Biochemist: The target is an HD domain protein from an unclassified Caudoviricetes virus, and the starting design is a 66-residue minibinder.

Target sequence: MVDKIKEERYSGCNLKRGRGIMLNKEEVYKLIDQVYHSVVLVRKSHEGQLYGNKPYIYHLNQVRDSVINLEFPDTSMCPYGSEDIFYKLEMVALMHDLLEDTEVTSEKLLELGYPEDVVAAIVLVTKVEGLSYTDYLRNIVKDDLAFKVKVADTYCNLTESLKDGNIKRIRKYSMQIEKLYKLRKDAV

Starting binder: MIVTGEKFRIEYDEEKKIITIYALDGIEEDPKQYFKLLRKFAKAVKENDPEEVTLVFIFDDNKRFN

Where does the binder sit?

Structural biologist: On a mostly helical site. One side includes the target's Ser66, Asn69, Leu70 and Glu71, and the rest runs from Tyr155 to Tyr181. The binder lays its helix across this surface, with some contacts from its strands. All structures and outcomes here are computed, not measured in an experiment.

Biochemist: What happens with Phe8Tyr + Phe35Leu + Val53Glu + Arg64Pro?

Structural biologist: Predicted binding is greatly reduced. In the starting binder, strand residue Phe8 rests on the target's Leu162, and helix residue Phe35 on Ser66, Leu70 and Tyr155. In the loops, Val53 grazes Arg171 and Arg64 has no steady partner. The variant has no reliable placement, so I cannot single out a cause.

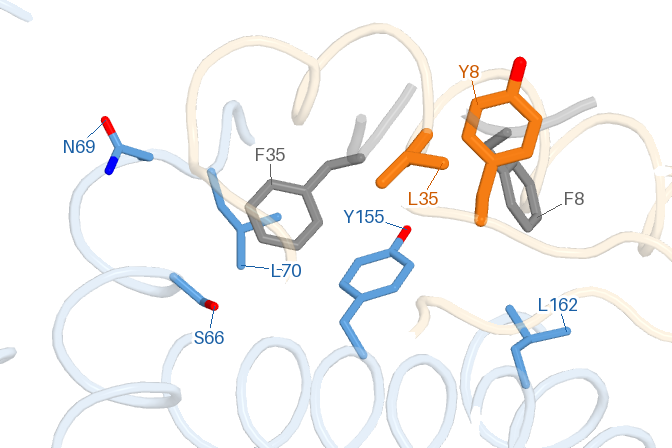
Phe35Leu and Phe8Tyr overlaid on the earlier pose near Leu70, Tyr155 and Leu162, with old side chains gray, new ones orange and target residues blue. Dashes in these pictures mark polar contacts in a single prediction; only those that persist from model to model count as bonds in the text.

Biochemist: And Lys46Leu alone?

Structural biologist: Predicted affinity decreases. The binder's Lys46 lies on the helix against the target's Met175 and Glu178. Leucine removes a positive charge and puts a branched, greasy group near an acid. Either could matter, but the new pose is too uncertain to say.

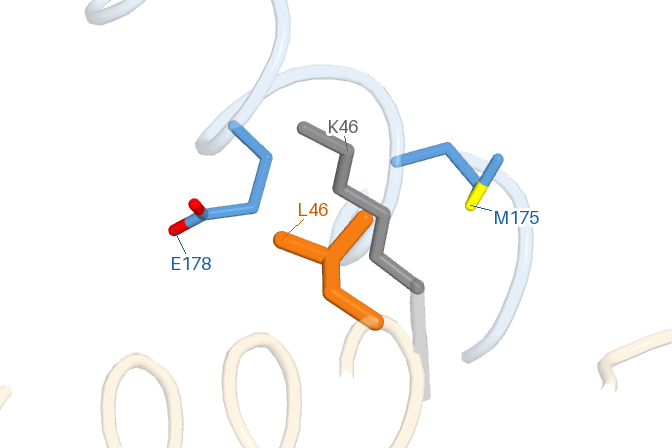
Lys46Leu overlaid on the earlier pose beside Met175 and Glu178.

Biochemist: What about Phe35Tyr + Phe41Asn + Lys46Arg + Arg64Val?

Structural biologist: Predicted binding is reduced, with no dependable pose. The binder's Phe41 normally fills a hydrophobic patch made of the target's Leu158, Leu162 and Ile170, which a small polar asparagine should suit poorly. That is only a suspicion, since the hydroxyl added at 35 and the other two changes come with it.

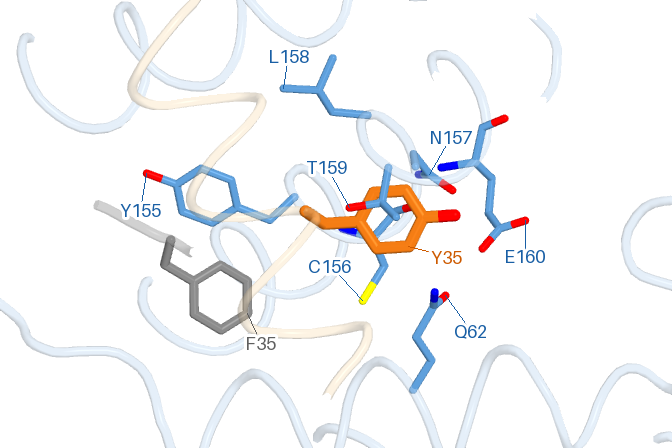
Phe35Tyr overlaid on the earlier pose near Tyr155, Leu158 and Thr159.

Biochemist: How does Phe35Val + Lys36Glu + Lys43Glu + Val45Gly fare?

Structural biologist: Predicted affinity decreases sharply, and the placement is uncertain. All four sit on the binder's helix. Lys36 is just within reach of the target's Glu71 and Lys43 lies against Glu178, so glutamates there could be repelled. Valine shrinks position 35, while glycine removes the side chain that meets Arg171 and Ser174 and may loosen the helix.

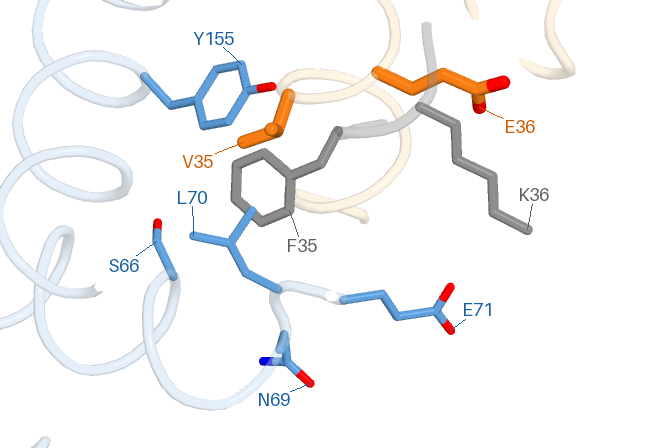
Phe35Val and Lys36Glu overlaid on the earlier pose near Leu70, Glu71 and Tyr155.

Biochemist: And Phe8Leu + Lys32Glu + Lys46Arg + Phe57Tyr?

Structural biologist: There is a large reduction in predicted binding. The binder's Lys32 lies against the target's Asn69 and Glu71, so this again sets an acid beside an acid. Phe8 and, more faintly, strand residue Phe57 both touch Leu162. Without a trustworthy pose, their effects cannot be separated. The starting sequence is still the working design.

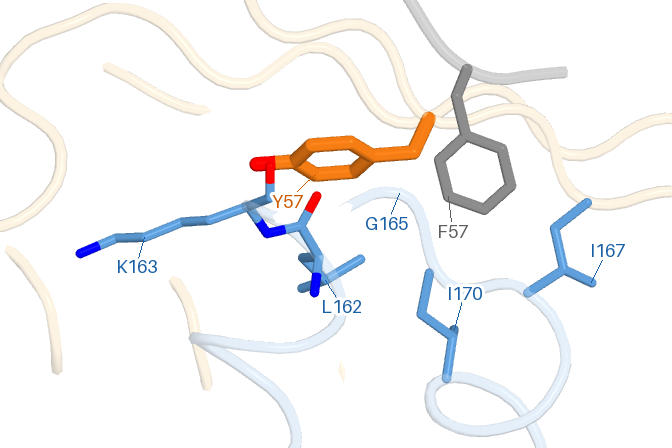
Phe57Tyr overlaid on the earlier pose near Leu162, Lys163 and Ile167.

Biochemist: What does Thr4Ser + Phe35Leu + Lys46Ala + Asp49Val do?

Structural biologist: Predicted binding is improved, and all four changes enter the working design. The binder's Leu35 keeps the phenylalanine's partners and adds the target's Asn69. Ala46 still meets Met175 and Glu178, so those contacts need no positive charge. In the loop, Asp49 had no steady partner, whereas Val49 forms a backbone hydrogen bond to Arg171, and Pro50 no longer rests on that arginine. Arg39 also reaches Tyr155. Strand position 4 stays out of contact. No single change can take the credit.

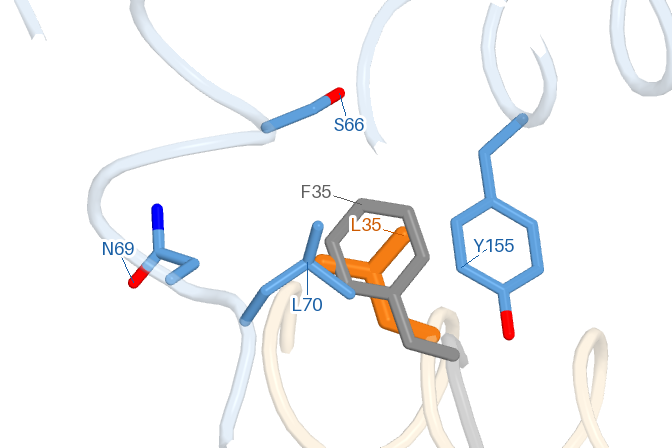
Phe35Leu beside Ser66, Asn69, Leu70 and Tyr155.

Biochemist: From there, what about Leu37Phe?

Structural biologist: Predicted affinity decreases. Leu37, on the binder's helix, has no steady target contact, and the ring only brushes Leu162. Meanwhile the binder's Lys32 leaves Asn69, Lys36 loses a salt bridge to Glu71, and Glu47 comes close to the target's like-charged Glu178. I infer that the bulkier side chain nudges the helix unfavorably in this setting.

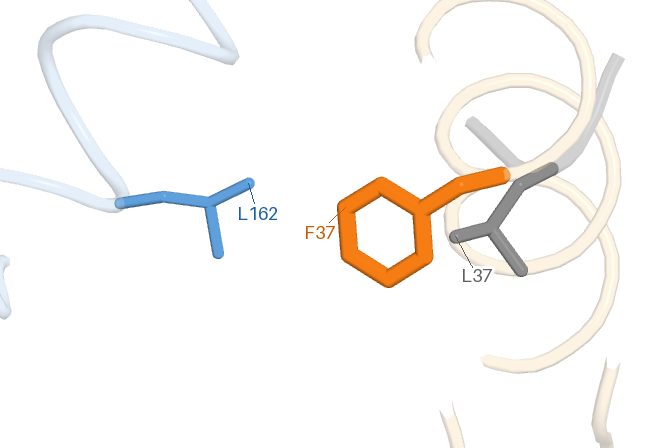
Leu37Phe near Leu162.

Biochemist: And Glu51Asp + Leu55Ile?

Structural biologist: Predicted binding is reduced by this pair. Either acid at binder loop position 51 only skims the target's Arg171. On the strand, isoleucine keeps the leucine's contact with Ile167 and adds Ile170. The contacts do not explain the decline.

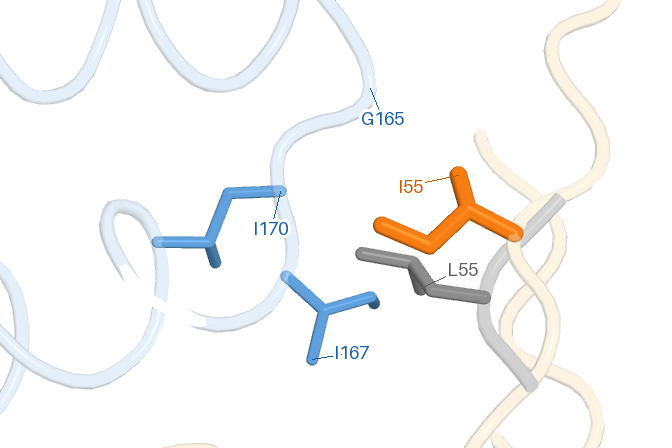
Leu55Ile near Gly165, Ile167 and Ile170, with the old binder overlaid on the new pose.

Biochemist: What comes of Leu38Asn + Lys43Leu?

Structural biologist: A steep decrease in predicted affinity, with no reliable pose. On the binder's helix, Leu38 nestles against the target's Tyr155 and Leu158, and Lys43 against Glu178. The variant offers a polar group to the hydrophobic surface and a hydrophobic group to the acid, so either mismatch could be responsible.

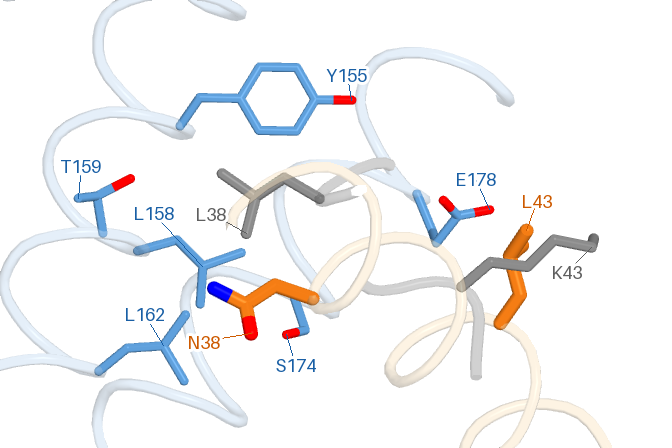
Leu38Asn and Lys43Leu overlaid on the earlier pose near Tyr155, Leu158 and Glu178.

Biochemist: And Leu35Ile + Arg39Tyr?

Structural biologist: Predicted binding is strongly reduced, and the placement is doubtful. The binder's Arg39 forms a salt bridge with the target's Glu178 while lying against Tyr155 and Tyr181, and tyrosine cannot supply that charge. Isoleucine also branches closer to the backbone than leucine, which may fit less well between Leu70 and Tyr155.

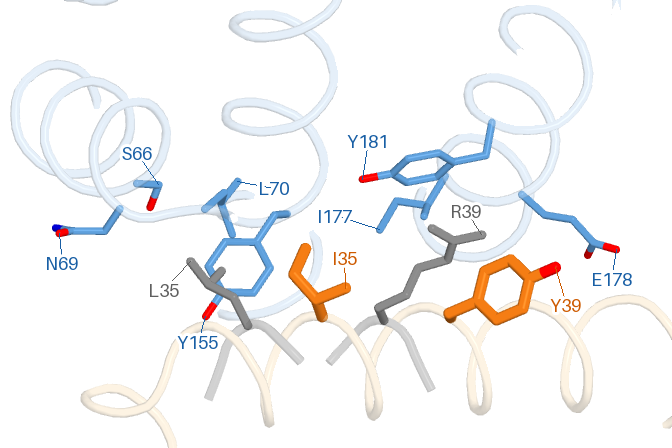
Leu35Ile and Arg39Tyr near Leu70, Tyr155, Glu178 and Tyr181.

Biochemist: How about Leu55Lys?

Structural biologist: Predicted affinity increases, so Lys55 joins the working design. Leucine sits against the target's Ile167, whereas lysine hardly reaches it, and the binder's Leu38 also loses contact with Leu158. Those losses do not account for the gain. Perhaps a flexible, charged side chain lets this strand settle differently, but that is conjecture.

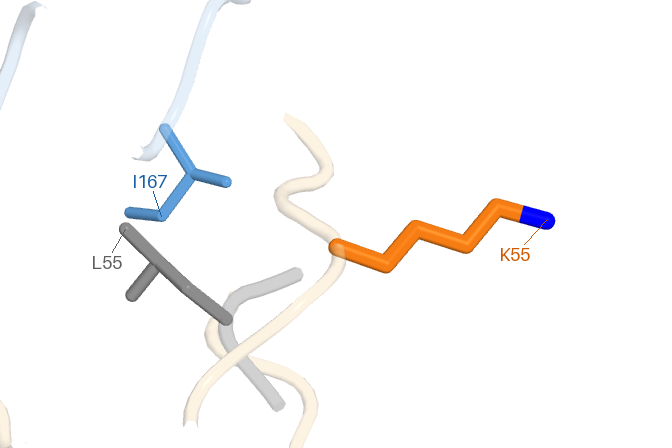
Leu55Lys near Ile167.

Biochemist: What happens with Leu35Phe + Leu37Phe?

Structural biologist: Predicted binding is improved, and both are carried forward. The binder's restored Phe35 covers the target's Ser66, Leu70 and Tyr155, giving up Asn69. Leu38 regains Leu158, and Phe65 picks up Lys163. Phe37, like the leucine, has no steady target contact. Leu37Phe alone was unfavorable alongside Leu35 and Leu55, so either its effect depends on context or the ring at 35 outweighs it.

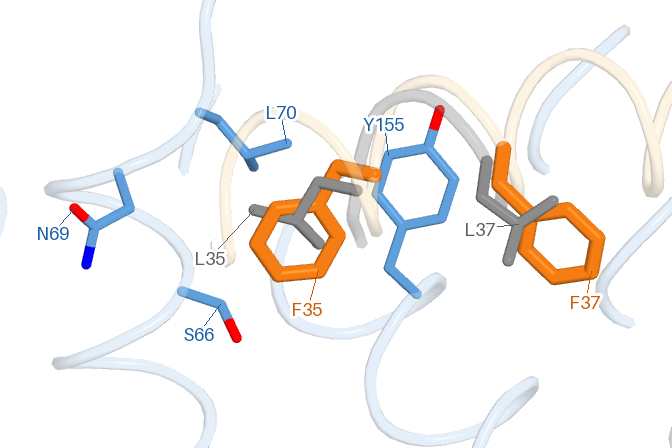
Leu35Phe and Leu37Phe, with Ser66, Asn69, Leu70 and Tyr155 drawn.

Biochemist: And Leu24Ala + Lys55Leu?

Structural biologist: Predicted affinity decreases. Binder loop position 24 is out of contact either way. Leu55 returns to the target's Ile167, and the helix gains contacts with Asn69, Thr159 and Leu162. However, the binder's Ile19 leaves Ile167, and both Lys32 and Lys36 lose Glu71. This fits the earlier preference for lysine at 55, though Ala24 may contribute.

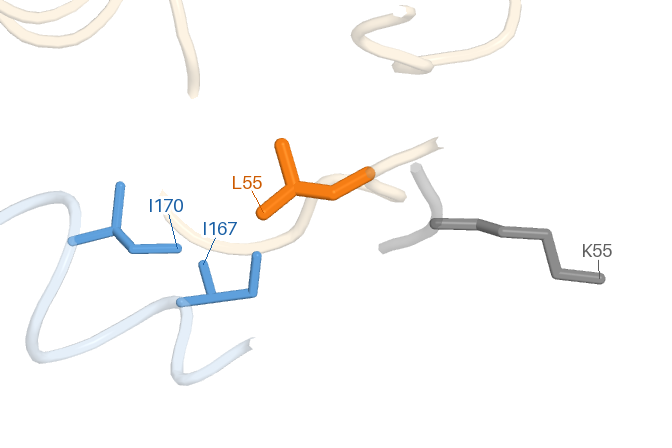
Lys55Leu near Ile167 and Ile170, with the old binder overlaid on the new pose.

Biochemist: What about Lys55Leu + Val56Ile?

Structural biologist: Here predicted binding is greatly reduced. The binder's Leu55 meets the target's Ile167 and Ile170, but its strand neighbor, which as valine lies on Gly165 and Ile167, loses steady contact. Ile19 again leaves Ile167, and both lysines leave Glu71. New contacts from Val45 and Pro50 to Arg171, and from Phe57 to Leu162, suggest the binder has shifted.

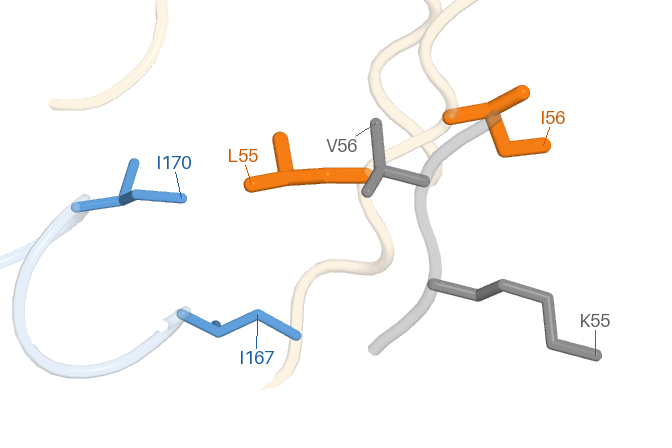
Lys55Leu and Val56Ile near Ile167 and Ile170, with the old binder overlaid on the new pose.

Biochemist: And Ile19Gln + Lys43Ala?

Structural biologist: Predicted affinity decreases markedly. On the binder's strand, Ile19 sits against the target's Ile167, while glutamine merely brushes Arg171. Ala43 still touches Glu178, but without a charge. Val53 loses Ile167, Val56 loses Gly165, and the salt bridge from Lys36 to Glu71 breaks, despite added contacts with Thr159 and Arg171. A disrupted hydrophobic cluster is plausible, as is the missing charge.

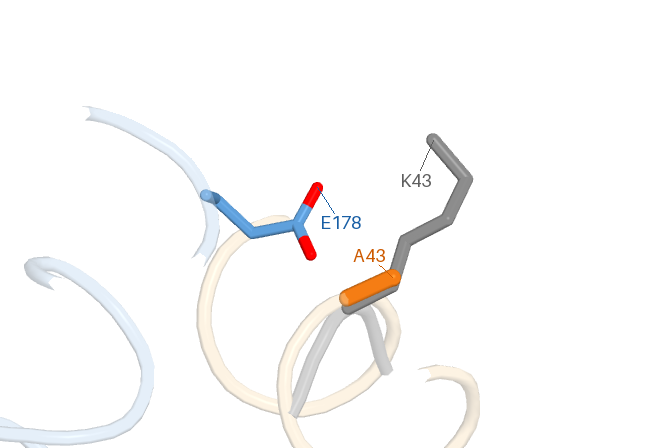
Lys43Ala beside Glu178.

Biochemist: What does Val56Pro do?

Structural biologist: It brings a large reduction in predicted binding. Proline gives up the valine's contacts with the target's Gly165 and Ile167. The binder's Val53 also leaves Ile167 and Ile58 leaves Leu162, although Phe35 gains Asn69 and Val45 gains Arg171. Proline lacks the backbone NH used in strand pairing, so it may distort this whole stretch.

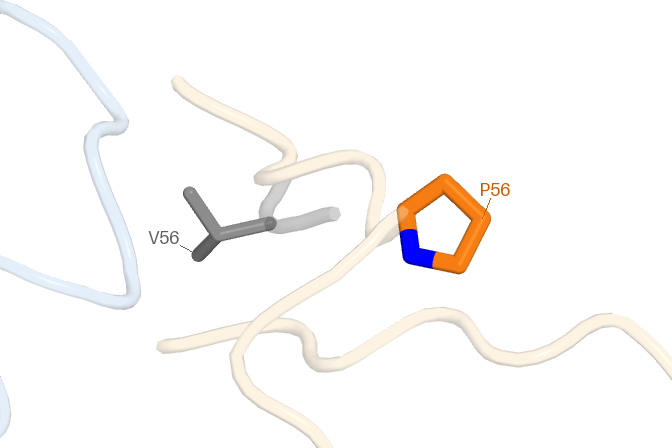
Val56Pro, with the old binder overlaid on the new pose and no target residue near enough to draw.

Biochemist: And Val56Ile by itself?

Structural biologist: Predicted affinity decreases substantially. Isoleucine keeps the contacts with the target's Gly165 and Ile167, but the binder's Ile19 loses Ile167, while Phe35 again gains Asn69 and Val45 gains Arg171. I infer that the fit is close enough for one extra carbon to displace neighboring residues.

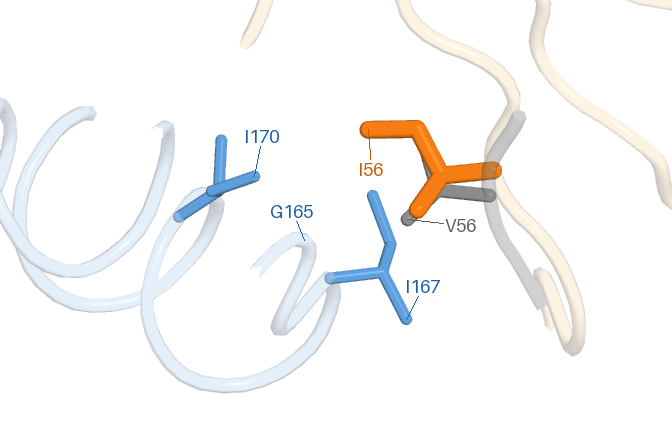
Val56Ile beside Gly165, Ile167 and Ile170.

Biochemist: Which design comes out best overall?

Structural biologist: The one carrying Thr4Ser + Leu37Phe + Lys46Ala + Asp49Val + Leu55Lys, with Phe35 back as it began. Its predicted binding is greatly improved over the start, and its interface is modelled with confidence.

Final binder: MIVSGEKFRIEYDEEKKIITIYALDGIEEDPKQYFKFLRKFAKAVAENVPEEVTKVFIFDDNKRFN

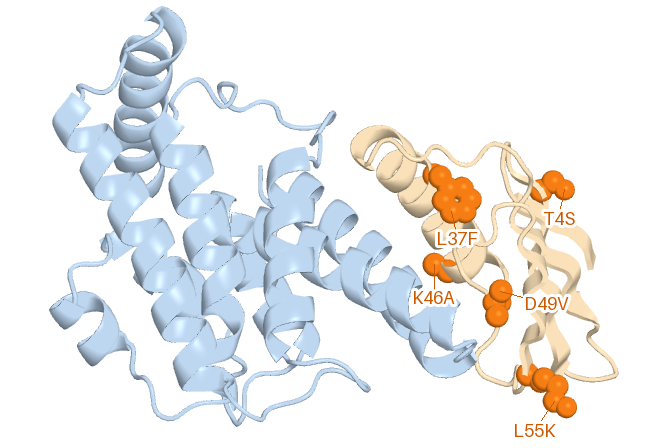
The whole final complex, with the target pale blue, the binder pale orange and side chains that differ from the start as orange spheres.

Biochemist: So what does this target want from a binder?

Structural biologist: The predictions favor a helix with a hydrophobic face: Phe35 against the target's Leu70 and Tyr155, Leu38 against Tyr155 and Leu158, and Phe41 against Leu158, Leu162 and Ile170. Small Ala42 and Ala46 lie along the target's helix from Ser174 to Glu178. Positive side chains meet the acids, with Lys32 and Lys36 at Glu71, and Arg39 and Lys43 at Glu178. Tyr34 hydrogen-bonds to Thr159, and the backbone of Val49 to Arg171.

Beside the helix, they favor the binder's Ile19, Val53 and Val56 gathered around the target's Ile167, with Ile58 and Phe65 on Leu162. The clearest evidence comes from single changes: valine over isoleucine or proline at 56, and lysine over leucine at 55 and, with less certainty about the pose, at 46. Variants with several changes suggest avoiding acids opposite Glu71 or Glu178 and polar residues at 19, 38 or 41. An added contact is no guarantee of better predicted binding, especially when contacts with Ile167 or Glu71 are lost along the way.